# A nanobody against a zinc-ribbon protein, mutation by mutation

The target was a zinc-ribbon domain-containing protein from an Anaerolineales bacterium: MYTVAMFIIFGTRTREKVTGERQFYCSKCGTKRDGKQKQIGKWFTLFFIPIFQYEKMGEFVECEVCHRAYKSFEGG

The starting binder was a 115-residue nanobody (VHH): QVQLQESGGGLVQAGGSLRLSCAASGSISKIYAMTWYRQAPGKQREWVATMYFKGMTDYASSVEGRFTLSRDNAKNTVYLQMNSLKPEDTAVYYCNLVDEYGEYWGQGTQVTVSS

Backbone model:
């Protein structure tokens, strides 16, 4: 008789996610641009699937044209 | 597995300059941040400066204006230019790297600033 043990696979992954979009003044482009608001965080994974963020590492806004990033509370 | 190698530490007179390097090697995935910390004997480890993967930098108030981060993307290397050094900057400086799957620490490099 054999007992089958069930394994739970869990881990962590650092990733960025888009949290919003807005117009802002891009200092590199010198004009108003659309930007993506992004957040970097560490996520708990279960069976390699990100389930929830357990640590916020930072946030920024990224110009969709030149891709320069700015600290989000004082964007470009 | 990622290995970090700090270099550029040493003894310098107050008011002088040093440039620290942190070179990353091994099986590196997408790098999100490279950070310098320092620890003087008998004190808690102190955050110094962070370079984010998009090139944004942030500095502790105690070093802002005197220390400058830069990087060489081709070499996965971050540099800390330390100018106008003071005796209170004396510490072991550690490099930290966060990539997609892990967080890694270097062995540290000693910086000693004499009066």
């Amino acid at each position: 008789m054999y007992t089958v043990a069930m394994f739970i696979i869990f881990g962590t992954r650092t990733r960025e996610k888009v949290t919003g979009e807005r117009q802002f003044y891009c200092s590199k482009c010198g004009t108003k641009r659309d930007g993506k608001q992004k957040q970097i965080g560490k996520w708990f994974t279960l069976f390699f699937i990100p389930i929830f963020q357990y640590e916020k590492m930072g946030e920024f806004v990224e110009c969709e044209v030149c891709h320069r990033a700015y600290k989000s509370f004082e964007g470009g | 597995q990622v290995q970090l190698q700090e270099s550029g530490g040493g003894l310098v007179q107050a008011g002088g300059s040093l440039r620290l390097s942190c070179a990353a090697s091994g099986s590196i995935s997408k790098i999100y941040a490279m950070t310098w910390y320092r620890q003087a004997p008998g004190k808690q480890r102190e955050w110094v400066a962070t370079m984010y993967f998009k090139g944004m930098t942030d500095y502790a108030s105690s070093v802002e204006g005197r220390f400058t981060l830069s990087r060489d993307n081709a070499k996965n290397t971050v540099y800390l230019q330390m100018n106008s050094l003071k005796p209170e900057d004396t510490a072991v400086y550690y490099c930290n790297l966060v990539d997609e799957y892990g967080e890694y620490w270097g062995q540290g490099t000693q910086v000693t600033v004499s009066s």

The site lay mostly on target strands, taking in T12 to E16, I40, K42 and several residues from M57 to Y70, plus K71 in a loop. The binder's CDR1 sat by target T14 to E16 and I40, its CDR2 covered the area around F60 and A69, and its CDR3 reached R13, T14, K42 and M57. Numbering here runs sequentially along each chain and follows no antibody scheme.

All structures, and all verdicts on binding, were computed rather than measured. Each variant was built on the best design so far, the incumbent, and compared with it.

## CDR2 by target E62, CDR3 by target R13

The first variant carried K54Y in CDR2. The binder's lysine lay against target F60 and A69 and formed a salt bridge with E62. In the computational screen, K54Y was predicted to weaken binding, so the starting design stayed. The variant could not be placed reliably on the target, which left no new contacts to inspect. Tyrosine has no positive charge to offer E62, making the loss of that pairing a reasonable suspect.

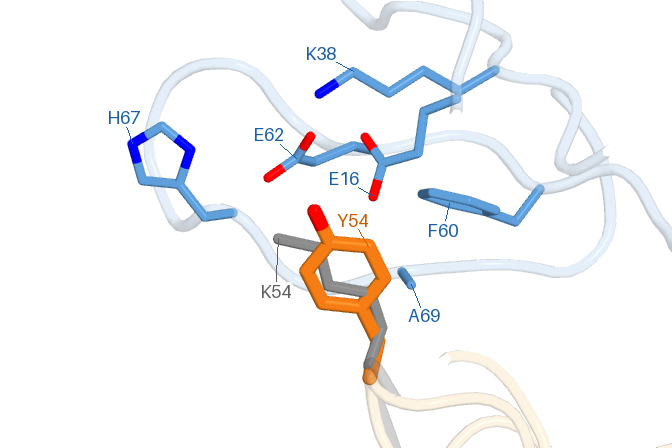
K54Y among target E16, K38, F60, E62, H67 and A69, with the old side chain in gray, the new one in orange and target residues in blue. These views use one predicted model apiece and draw its polar contacts as dashes; a bond that most other predictions lack is treated as absent in the text.

Next came two CDR3 mutations together, D99E and Y101W. Binder D99 only grazed target T14, while Y101 rested on target R13. The pair was flagged for a predicted affinity gain and became the incumbent. E99 remained as peripheral as the aspartate had been, whereas W101 kept the R13 contact and also reached target F48. An indole offers a broad face to an arginine, which makes the tryptophan a tempting explanation, but neither mutation was tested alone and the credit belongs to the pair.

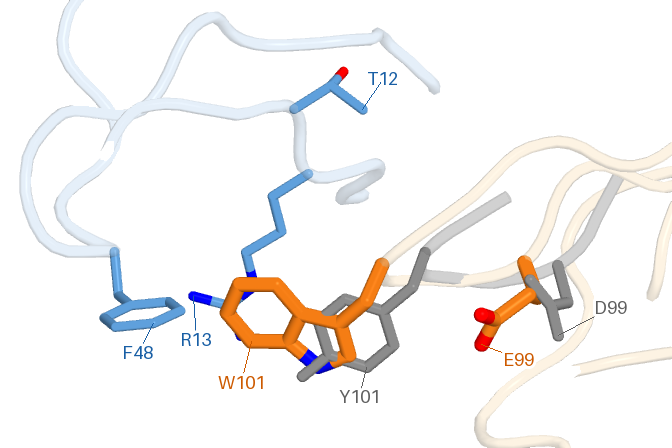
D99E and Y101W, with target T12, R13 and F48.

## The aromatic residues of CDR1 and CDR2

Y32E put a carboxylate in CDR1, where the binder's tyrosine had packed against target T14, R15 and I40. For this mutant, modelled binding was greatly diminished, and Y32 was retained. No trustworthy pose emerged. Glutamate probably could not replace the ring's packing surface, and it may also have brought a negative charge uncomfortably near target E16.

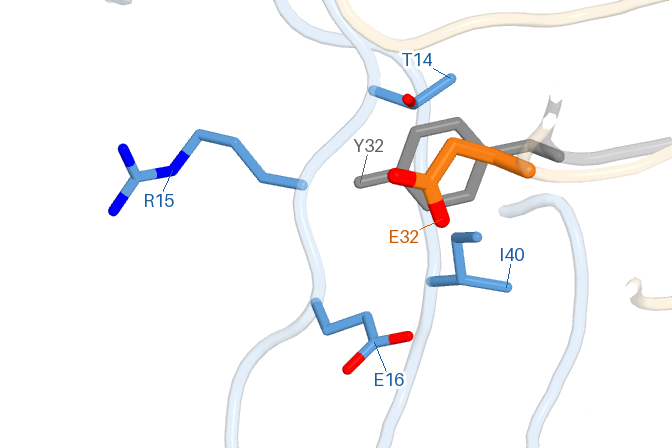
Y32E, with target T14, R15, E16 and I40.

Y52T shortened a CDR2 side chain that had hydrogen-bonded to the backbone of target M57. The computed consequence for complex formation was a large loss, and the mutation was dropped. Without a dependable model of the complex, the reason had to be inferred: a small, branched threonine likely fell well short of the surface that tyrosine had reached.

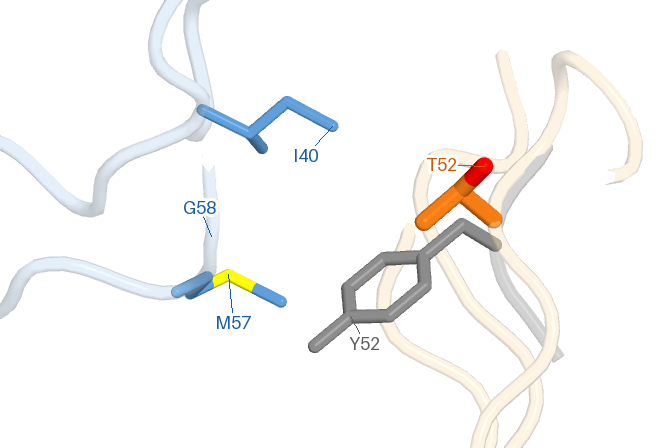
Y52T, with target I40, M57 and G58.

Next door, F53L replaced a binder ring that lay against target E16, I40 and F60 in the incumbent. Had it been adopted, the target would have been held more weakly, according to the prediction. L53 merely brushed E16 and no longer packed against I40 or F60, and binder K54 lost its own contact with F60. Being hydrophobic was apparently not enough here, since leucine lacks the length and flat face with which phenylalanine spanned this patch.

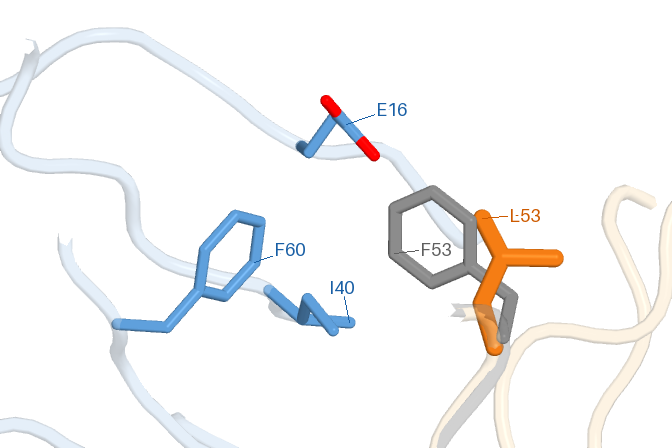
F53L, with target E16, I40 and F60.

## CDR3 along target R13 and T14

E100D took one methylene out of a busy residue. Binder E100 packed against target R13, formed a salt bridge with it, and shared a backbone-to-backbone hydrogen bond with T14. Predicted affinity worsened with E100D, so the glutamate stayed. The variant had no convincing pose. Because the charge was unchanged, reach seemed the likelier problem: aspartate may have been unable to meet R13 while the backbone stayed paired with T14.

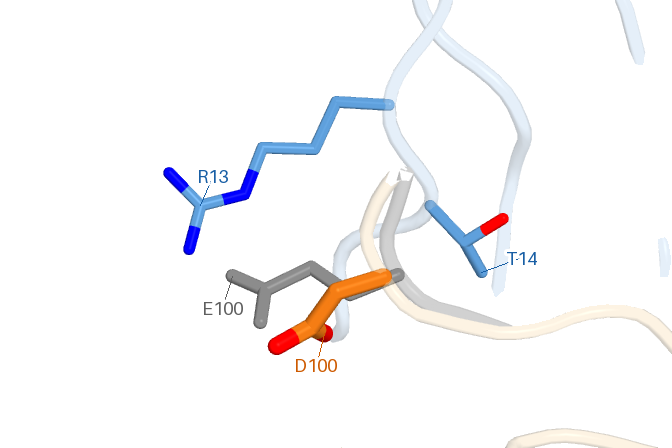
E100D, with target R13 and T14.

W101D exchanged the binder's new tryptophan, which rested on target R13 and F48, for a small acid. The screen predicted much weaker binding, and W101 was kept. No reliable contacts could be read for the aspartate. An acid beside an arginine can look attractive on paper, but this result suggested that the position needed aromatic surface more than charge, especially as binder E100 already paired with R13.

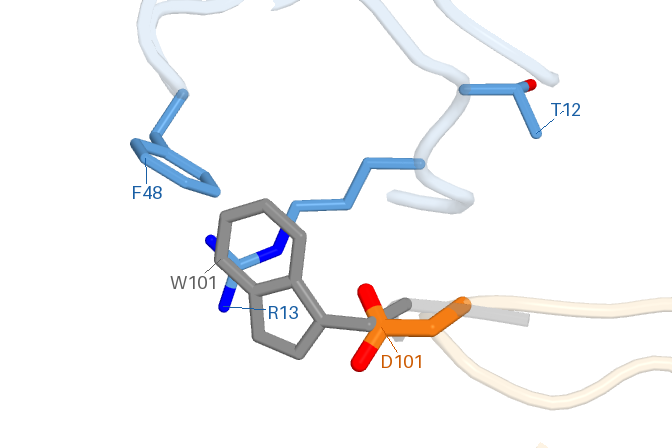
W101D, with target T12, R13 and F48.

## CDR1 and CDR2, from target T14 across to K71

Y32P and T57I were made together. Binder Y32 lay on target T14, R15 and I40, and binder T57 made a backbone hydrogen bond to target K71. This combination drew a flag for a large predicted affinity loss and was discarded. The complex could not be modelled with confidence. Proline removes the aromatic ring and constrains the backbone, so it could plausibly have disrupted CDR1, though its effect could not be separated from that of T57I.

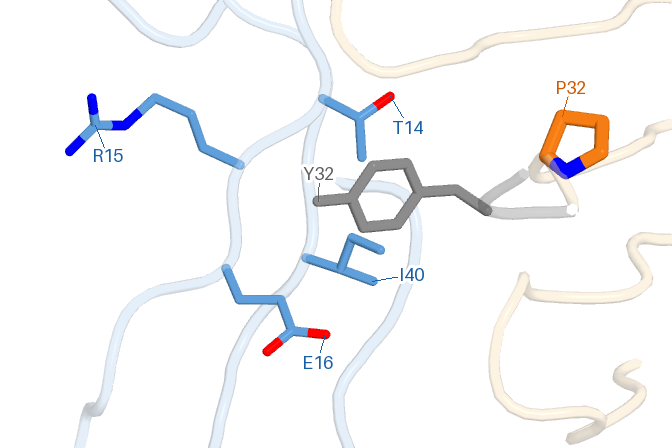
Y32P from the double mutant, with target T14, R15, E16 and I40.

K54L placed an aliphatic side chain where the binder's lysine touched target F60 and A69 and paired with E62. The mutant's computed binding was diminished, leaving the incumbent in place. Leucine still packed against F60 and A69, but the salt bridge was gone. That made this an informative comparison: with the packing partners preserved, the charge looked like the missing ingredient, in line with K54Y.

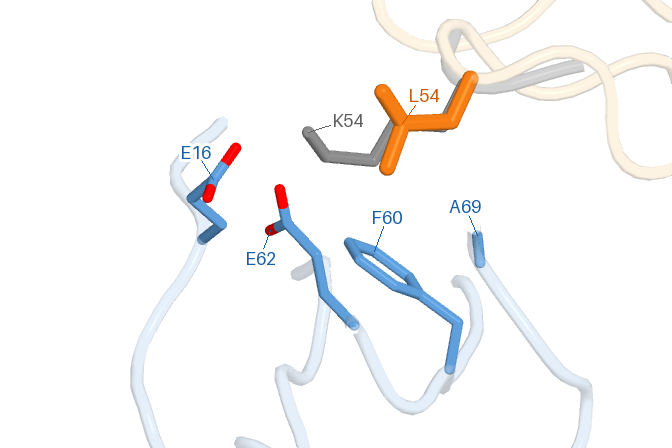
K54L, with target E16, F60, E62 and A69.

Y32W enlarged the CDR1 ring that sat on target T14, R15 and I40. The predicted consequence for complex formation was a gain, and Y32W joined D99E and Y101W in the incumbent. W32 kept the tyrosine's partners, added packing against E16 and hydrogen-bonded to the backbone of T14. Elsewhere, binder K54 gained a hydrogen bond to the backbone of target H67 and came off F60, while binder K30 lost its salt bridge to E16. The larger ring and new hydrogen bonds presumably outweighed those losses, which fitted the poor showing of both variants that lacked an aromatic residue here.

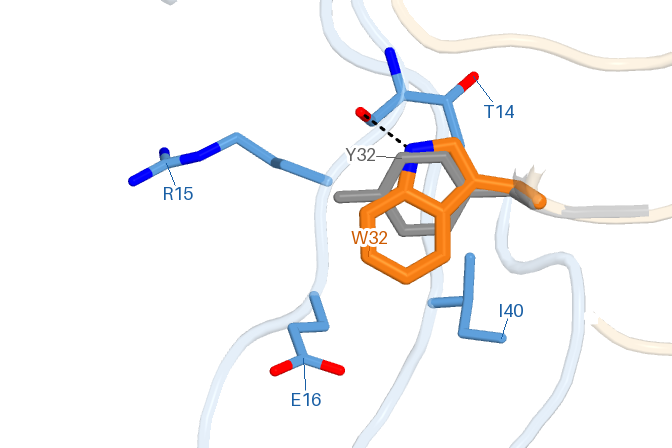
Y32W, with target T14, R15, E16 and I40.

K54Y was then tried on this new background, where the binder's lysine paired with target E62, hydrogen-bonded to the H67 backbone and touched A69. With the mutation in place, the target was expected to be held far more weakly, so it was not adopted. Y54 packed against F60 and A69 and found a hydrogen bond to target E16, but gave up both the E62 and H67 interactions. The new contacts seemed a poor trade for what the charged amine had supplied.

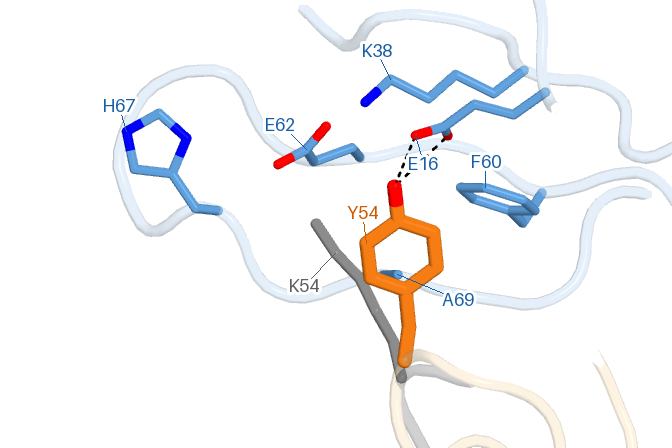
K54Y on the W32 background, with target E16, K38, F60, E62, H67 and A69.

T57L altered a CDR2 residue that by now only skimmed target K71. Predicted affinity was roughly maintained, and the incumbent kept its threonine. Leucine made the same marginal contact, so this side chain probably contributed little to the interface. That hinted, without proving it, that proline had been the larger problem in the Y32P and T57I pair.

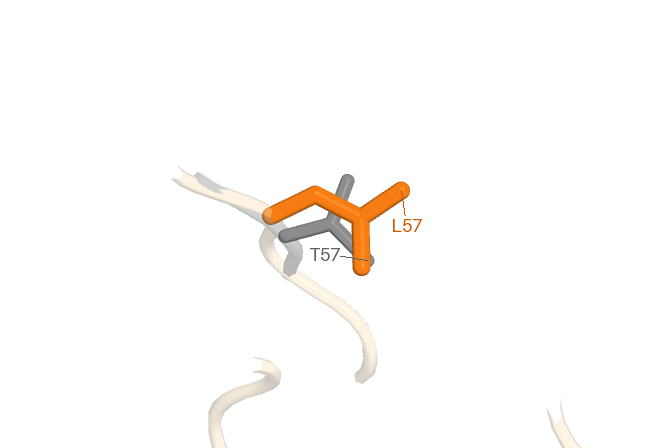
T57L, with no target residue near enough to be drawn.

## Around target I40, M57 and R13

Y52N put a small amide in place of the binder tyrosine, which at this stage packed against target I40 as well as hydrogen-bonding to the M57 backbone. In the screen, it was predicted to weaken binding and was set aside. N52 made only glancing contact with I40 and F60, although binder K54 regained its packing on F60. As with threonine, a short polar side chain appeared unable to fill the space left by the ring.

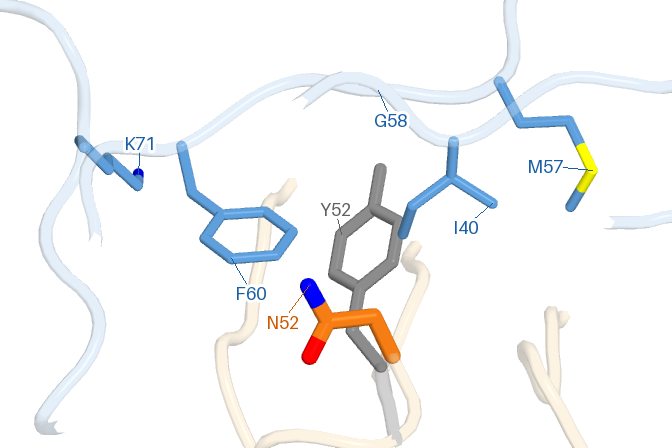
Y52N, with target I40, M57, G58, F60 and K71.

E100W with W101D reversed the order of acid and aromatic in CDR3. Binder E100 had its packing and salt bridge with target R13 and its backbone bond to T14, while W101 now rested on R13 alone. The swap was flagged for a large loss in computed affinity and went no further. It yielded no credible pose. The loop's net charge was the same, so exact placement probably mattered. W101D had already been very damaging alone, however, which left the effect of E100W unknown.

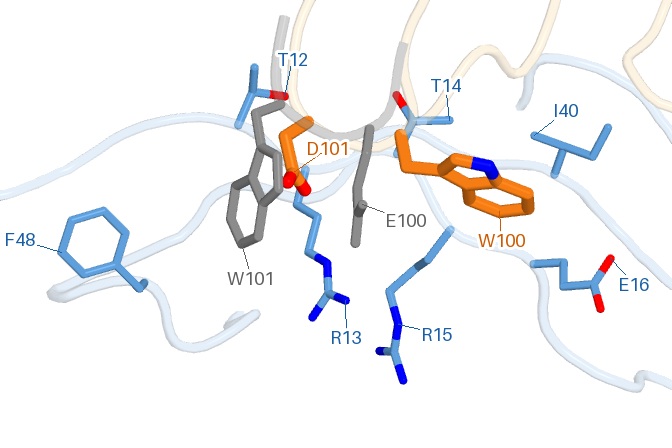
E100W and W101D laid onto the incumbent's pose, with target T12 to E16, I40 and F48.

Y52W put an indole where the binder's tyrosine touched target I40 and bonded to the M57 backbone. Modelled binding was enhanced for this mutant, and it became the incumbent. W52 lost the hydrogen bond but packed against I40, M57 and G58. Taken with the threonine and asparagine results, this suggested that broad aromatic coverage mattered more here than the bond from the hydroxyl.

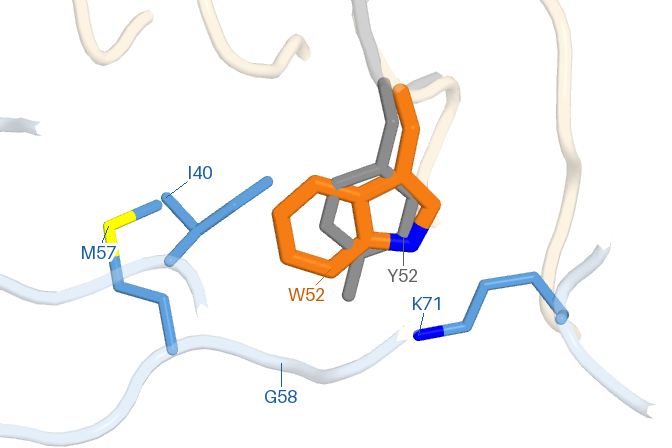
Y52W, with target I40, M57, G58 and K71.

A33S added a hydroxyl to a CDR1 alanine that scarcely reached target M57. The computed consequence for complex formation was essentially no difference, and A33 stayed. Serine was just as marginally engaged with M57, so the extra atom apparently found neither a useful partner nor an obstacle.

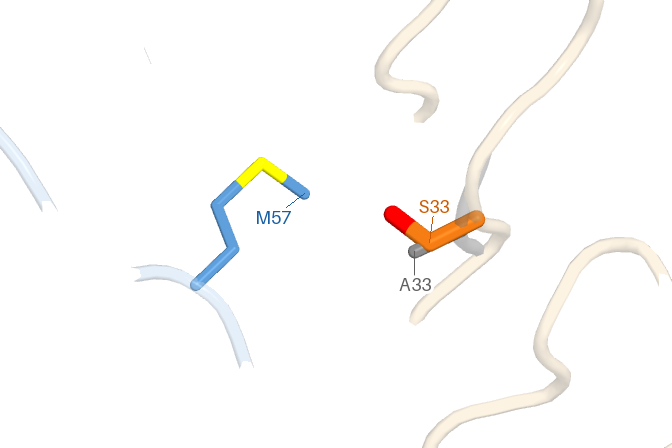
A33S, with target M57.

## What the predictions favored at this interface

The best design overall carried Y32W, Y52W, D99E and Y101W: QVQLQESGGGLVQAGGSLRLSCAASGSISKIWAMTWYRQAPGKQREWVATMWFKGMTDYASSVEGRFTLSRDNAKNTVYLQMNSLKPEDTAVYYCNLVEEWGEYWGQGTQVTVSS

It was predicted to bind far better than the starting nanobody, with moderate confidence in the modelled interface.

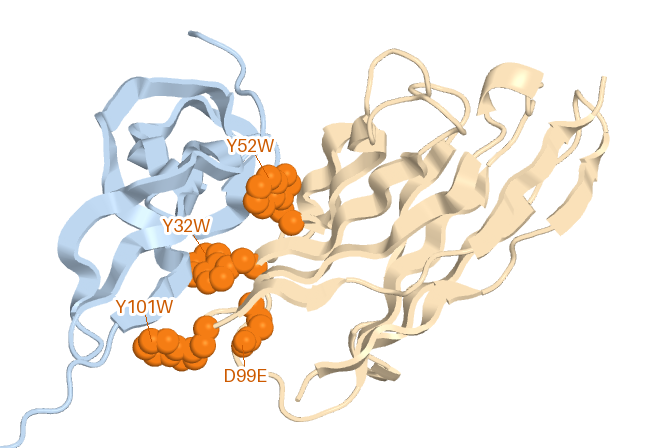
The whole final complex, with the target in pale blue, the binder in pale orange and the side chains that differ from the start as orange spheres.

The predictions favored large aromatic side chains laid across the target's strands. Tryptophan did best at binder position 32, over target T14 to E16 and I40, and at position 52, over I40, M57 and G58. Phenylalanine was preferred to leucine at 53, against I40 and F60, and an aromatic residue suited 101, against R13.

They also favored well-placed charges: lysine at binder position 54 for target E62, and glutamate at 100 for R13, with its backbone paired to T14. The final model included salt bridges from binder D58 to target K71 and from binder E103 to target K42, along with packing by binder M56 and V98, but those positions were never varied. Binder positions 33 and 57 tolerated the single mutations tried without benefit.

The changes to avoid, on these predictions, were replacing an interface ring with a small, acidic or aliphatic residue, trading the charge of K54 for neutral bulk, and shortening E100, even to another acid.